Scientist: The site on this MmcQ/YjbR family DNA-binding protein from Chloroflexota is mostly helical, with greasy side chains lying among acidic and basic ones. How does a nanobody cover such a mixed surface without burying a charge it cannot satisfy?

The target sequence is MARATSKQAEQRRARLVTICEALPEVDTTGSQHLNFRVRGKVIAYYLDDHHCDGMIVVSVKTTPALQAMLVEDDPACFSLTPYMAHRGWVSVRIDGRSVDWDKVAALVRASYRLVAPKRLATQLPEA

The starting nanobody is DVQLQASGGGSVQAGGSLRLSCVASQNISSMLTLGWYRQVPGSQRERVALILLGFISYAGSVEGRFTISRDNAKNSIYLQMNNLKPEDSAVYYCRAVDKRDYWGQGTQVTVSS

The predicted pose of the binder on its target:
Amino acid sequence: MARATSKQAEQRRARLVTICEALPEVDTTGSQHLNFRVRGKVIAYYLDDHHCDGMIVVSVKTTPALQAMLVEDDPACFSLTPYMAHRGWVSVRIDGRSVDWDKVAALVRASYRLVAPKRLATQLPEA
Amino acid sequence: DVQLQASGGGSVQAGGSLRLSCVASQNISSMLTLGWYRQVPGSQRERVALILLGFISYAGSVEGRFTISRDNAKNSIYLQMNNLKPEDSAVYYCRAVDKRDYWGQGTQVTVSS
């Protein structure tokens, strides 16, 4: 499977930051790996070759039912997030030849709705 | 608990159209995903169409021919199926997912050559 170049990876990392920071009160910390948080709670991780697995993923919180659906429907793109799968987290590959950024944005918004205080979550447009 | 009722199936000649409907017993506006799946006896159920918080995707075999939509006021999910082919023959199931996974009971679509 074709992998993103270093420059593509950097551009995709920046694109993810833009998506996440467009959400109310989201902040970003980290360097090679990023944590995106609202009010101290993580909504997403950017993980670049974490545990030397050769993958670049975005990990987001879902529900156990949605997690199961995503992994079942597209196991090439979705996998269980190590150590966090029992809490409904799922990892999405963003190291391929192309990335569906509308899909990534939808998943980040889903995580935000699950994690953020209700007041902030209601500011998002309904799907 | 949410109940999903699929309908609109039937028999049609190749090239024809059908519109499937799925009515939920409760509000679907808070669902994280809404979708349509299909199954031929002896095979695994496959995803046909998905809405994930505004993101819409289709199986490659139906893209350009099928359209998923929703009407929150009617608690309904639809699948417009155009230019039907014999290989589209299956039982079609609607699905909704939030914290729970809800399935409809299915509606048979039969496409004859």

Colleague: All structures and binding effects here come from prediction, not from laboratory measurement. Numbering runs sequentially along each chain, without an antibody scheme.

At the start, the binder's L32 and V97 meet target L66, while its T33, L50 and R95 lie against target M69. In CDR2, L52 covers target A106 and L107, and F55 rests on target D100, D102 and K103. Framework residues Y37 and R47 hold target D73 by a hydrogen bond and a salt bridge.

Scientist: What happens with G54R+R95N, in CDR2 and CDR3?

Colleague: The calculation strongly disfavors it. G54 only grazes target A127 and R95 leans on target M69, but after the swaps the binder has no reliable placement. That leaves no contacts to interpret, and either swap could be responsible.

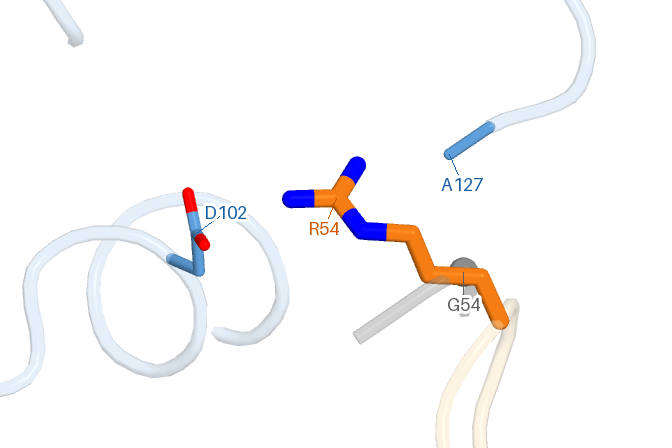
G54R near target D102 and A127, with the old side chain gray, the new one orange and target residues blue. These views use one predicted model apiece and draw its polar contacts as dashes; the text goes by what most predictions agree on, which may be fewer bonds.

Scientist: And K99T+D101W, both in CDR3?

Colleague: The predicted effect is strongly negative. T99 brushes target T63 and A65 just as the lysine does, and W101 presses on A65, which the aspartate hardly reaches. These contacts don't explain the loss, and the starting design remains the running best.

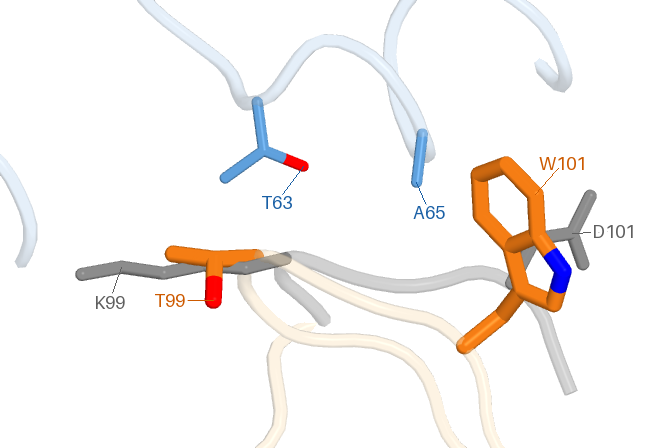
K99T+D101W beside target T63 and A65.

Scientist: What about G54D alone?

Colleague: It is predicted to boost binding, and becomes the running best. In place of glycine's faint contact with target A127, the aspartate forms a salt bridge with target R109. The binder's L53 loses its backbone hydrogen bond to that arginine, so the charge pair is presumably worth more.

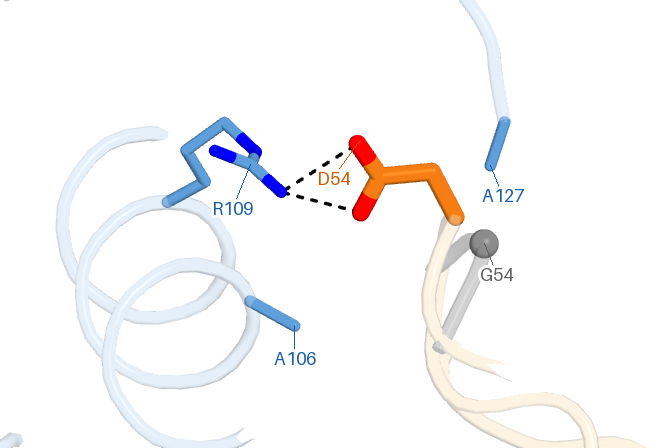
G54D with target A106, R109 and A127.

Scientist: Next, S30D in CDR1?

Colleague: The calculation is indifferent, so it isn't kept. The serine skims target R113 and the aspartate makes a salt bridge to it, while the binder's F55 loses contact with target A106. An exposed charge pair may barely repay the cost of shedding water.

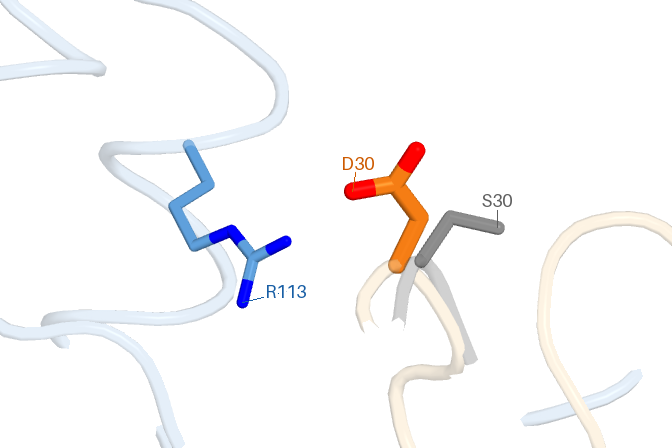
S30D next to target R113.

Scientist: And its neighbor, with S29P?

Colleague: Predicted binding stays about level, and the serine stays too. A light touch on target R113 becomes a backbone hydrogen bond. Proline restricts the loop, but neither that nor the bond brings a visible benefit.

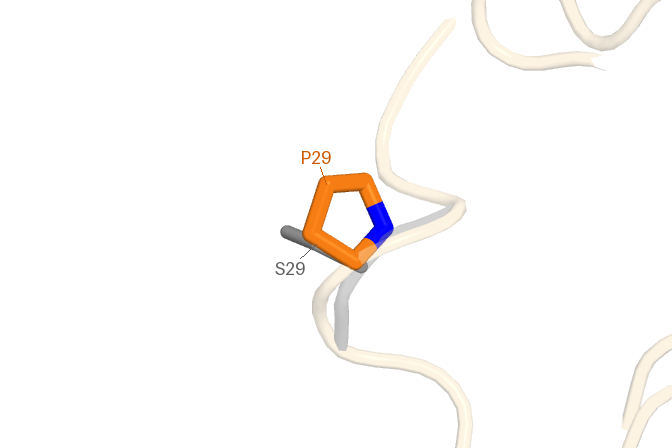
S29P, with no target residue near enough to draw.

Scientist: How does F55W+D98N fare?

Colleague: The predicted effect is neutral, and neither swap is kept. Like phenylalanine, W55 covers target D100, D102 and K103, adding a hydrogen bond to D100 but giving up A106. N98 retains the backbone hydrogen bond to target T63, which doesn't require an acidic side chain.

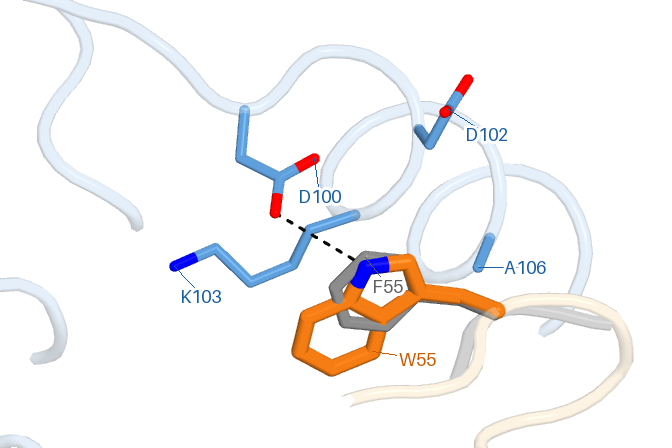
F55W among target D100, D102, K103 and A106.

Scientist: What does R100N do in the binder's CDR3?

Colleague: It is predicted to leave the complex about as stable, so the running best stands. Both side chains only graze target A65, suggesting that this charge contributes little.

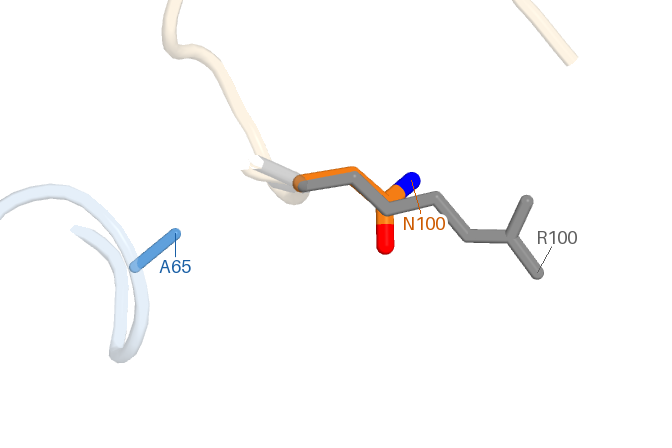
R100N near target A65.

Scientist: Then S57E+V97I?

Colleague: This pair is favored by the calculation and joins the running best. S57 in CDR2 has no lasting target contact, whereas E57 forms a salt bridge with target K103, despite lying near the like-charged D100. I97 keeps valine's contacts with target A65 and L66, and its extra carbon plausibly helps it reach M69. The binder's K99 also settles against target T63. Either swap, or both, could supply the gain.

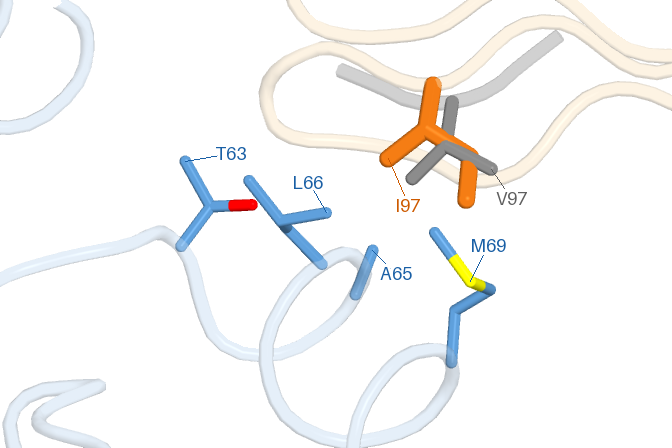
V97I with target T63, A65, L66 and M69.

Scientist: What comes of L53I+D98E?

Colleague: Little change is predicted, and the pair is set aside. I53 retains leucine's contacts with target A110 and R113 but not R109, and E98 preserves the backbone bond to target T63. The binder's S29 gains a backbone hydrogen bond to R113 while K99 leaves T63, so gains and losses may cancel.

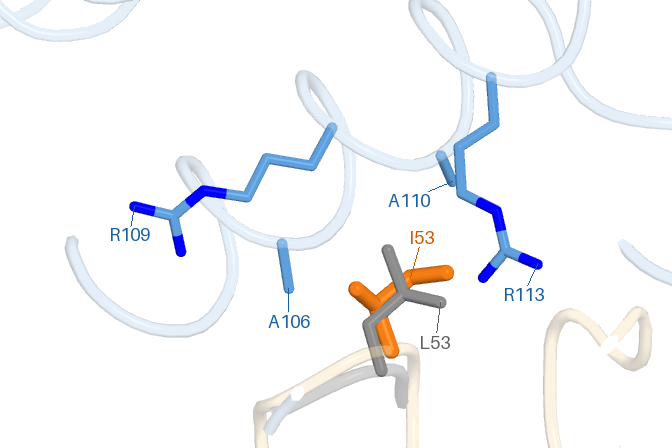
L53I facing target A106, R109, A110 and R113.

Scientist: And an aromatic ring in CDR3, K99Y?

Colleague: The calculation has no real preference, so lysine remains. Tyrosine keeps the contact with target T63 and extends to L114, but covering more surface here brings no predicted advantage.

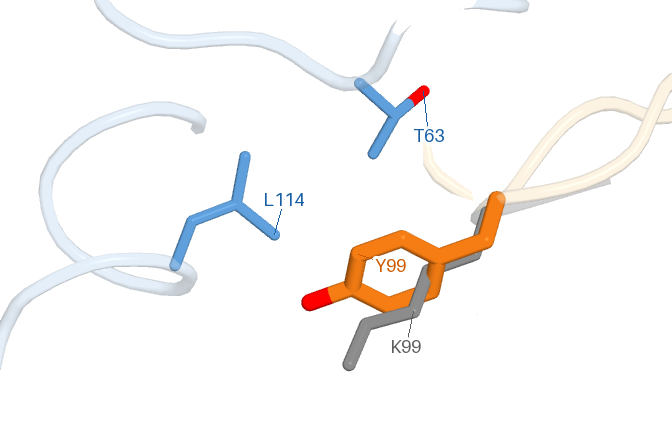
K99Y with target T63 and L114.

Scientist: What about L32V+L53E?

Colleague: The net predicted effect is neutral, leaving the running best unchanged. E53 keeps leucine's contacts with target R109, A110 and R113, adds A106, and forms a salt bridge with R113. Meanwhile, the shorter V32 abandons target L66 and L114 and merely brushes A110. The binder's T33 picks up L66, and K99 slips off T63. Lost hydrophobic contact may offset the charge pair.

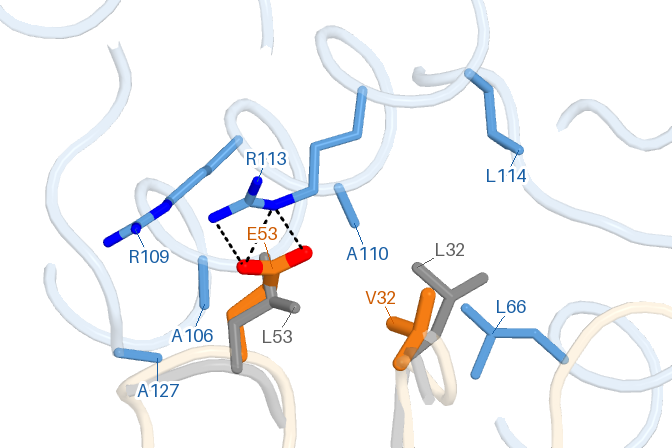
L32V+L53E amid target L66, A106, R109, A110, R113 and L114.

Scientist: Next, S29T+D101S?

Colleague: It is predicted neither to boost nor to diminish binding, and isn't carried forward. Position 29 trades a faint contact with target R113 for one with E126, position 101 still skims target A65, and K99 loses T63. Both swapped positions appear peripheral.

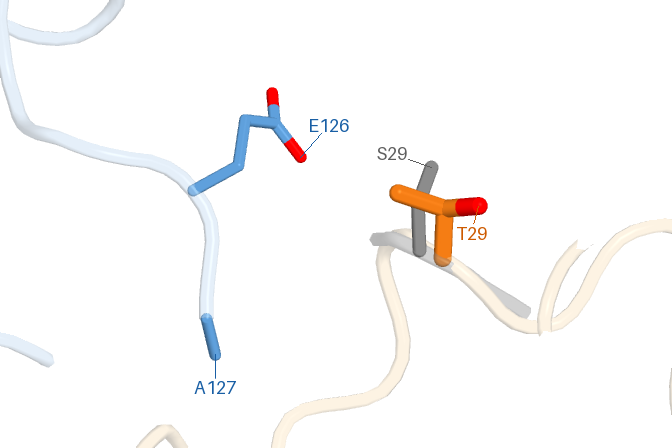
S29T near target E126 and A127.

Scientist: And S29E+D98H?

Colleague: That is predicted to destabilize the complex severely, so it is dropped. Neither new residue holds a consistent target contact. Position 29 loses its brush with target R113, position 98 its backbone bond to T63, and K99 leaves T63 as well. CDR3 may have lost an anchor, though the damage can't be assigned to one swap.

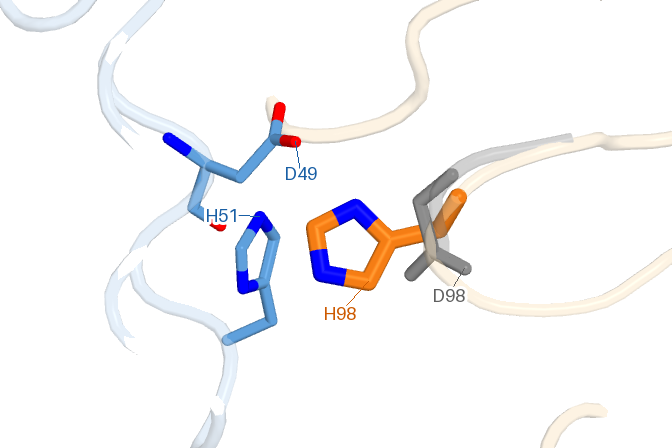
D98H with target D49 and H51, the old binder overlaid on the new pose.

Scientist: How about F55I+K99R?

Colleague: The calculation heavily disfavors it, and the running best holds. I55 keeps target D102 and K103 but loses the ring's contact with D100, and R99 only grazes T63, A65 and L114. The binder's L52 comes away from target A106 and L107, while L53 gains A106 and loses R113. The ring may help seat CDR2, although K99R could also contribute.

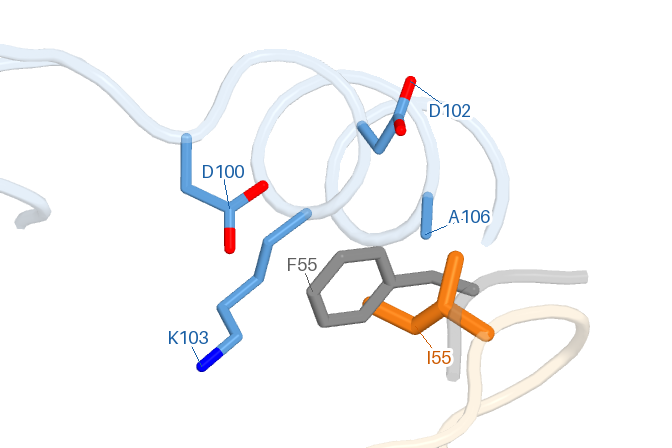
F55I beside target D100, D102, K103 and A106.

Scientist: What follows from E57Q+D98I?

Colleague: Binding is predicted to diminish sharply, so both are discarded. Neutral Q57 escapes the like charge of target D100 but loses the salt bridge, scarcely reaching K103. I98 keeps the backbone bond to target T63, though K99 loses its contact there. The missing bridge is a plausible cause, but so is a greasy, branched side chain at 98.

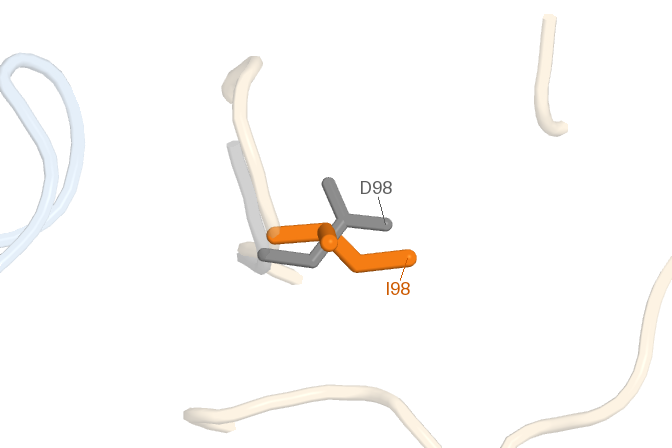
D98I, with no target residue within drawing range.

Scientist: And L53K by itself?

Colleague: The predicted effect is negative, and it isn't kept. Lysine still lies along target A110 and R113, but loses R109 and brings its positive charge close to R113. Contact with target T63 passes from the binder's K99 to L32. Repulsion is the likely problem, since isoleucine also loses R109 in a pair that comes out level.

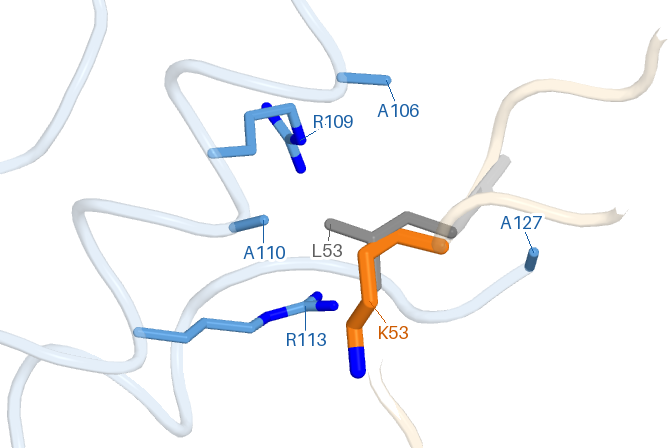
L53K with target A106, R109, A110 and R113.

Scientist: What about T33A+L53E?

Colleague: It is predicted to stabilize the complex, and becomes the running best. E53 again adds target A106 and the salt bridge with R113 to leucine's contacts. T33 rests on target M69, whereas A33 only brushes L66 and M69. The binder's L32 gains target T63, and L52 gains L66. Compared with the neutral L32V+L53E step, keeping L32 may let the bridge pay off, or the small alanine may allow a closer fit. No variant separates these explanations.

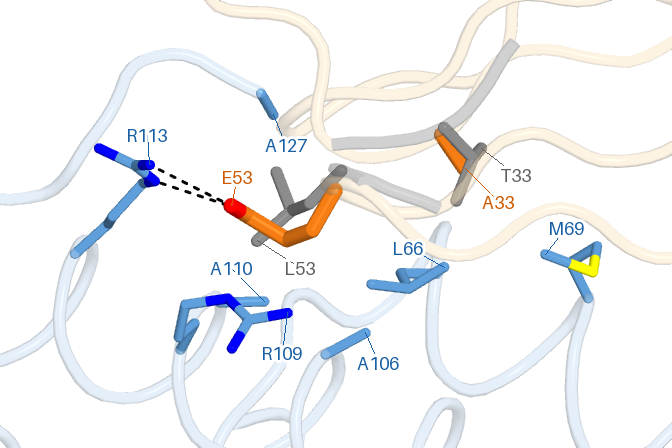
T33A+L53E with target L66, M69, A106, R109, A110 and R113.

Scientist: Which design is best overall?

Colleague: That one, carrying T33A+L53E+G54D+S57E+V97I. The calculation strongly favors it over the start and is confident about its interface.

Its sequence is DVQLQASGGGSVQAGGSLRLSCVASQNISSMLALGWYRQVPGSQRERVALILEDFIEYAGSVEGRFTISRDNAKNSIYLQMNNLKPEDSAVYYCRAIDKRDYWGQGTQVTVSS

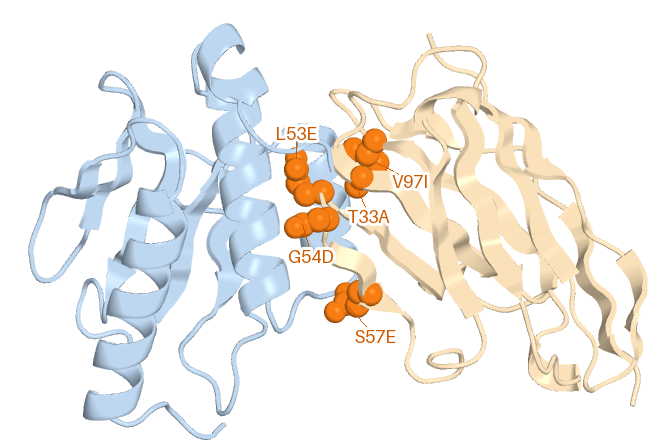
The final complex, with the target pale blue, the binder pale orange and side chains that differ from the start as orange spheres.

Scientist: So what does this target want from a binder?

Colleague: The predictions favor a hydrophobic center bordered by matched charges. Binder L32, L52 and I97 gather around target L66, with I97 and R95 against M69 and a small residue accepted at 33. In CDR2, acids at 53, 54 and 57 pair with target R113, R109 and K103, though only G54D shows its benefit in isolation. An aromatic ring at 55, phenylalanine or tryptophan, suits the surface of target D100, D102 and K103.

Position 98 bonds to target T63 through its backbone, and aspartate, asparagine and glutamate all appear acceptable. Y37 and R47 hold target D73, but no step tests them. Extra contacts from binder positions 29, 30 and 99 bring no clear gain.

The clearest thing to avoid is a positive charge at 53. With less certainty, because the swaps come in pairs, the predictions also warn against arginine at 54 or losing R95, removing the ring at 55 or the acid at 57, histidine or isoleucine at 98, and K99T+D101W.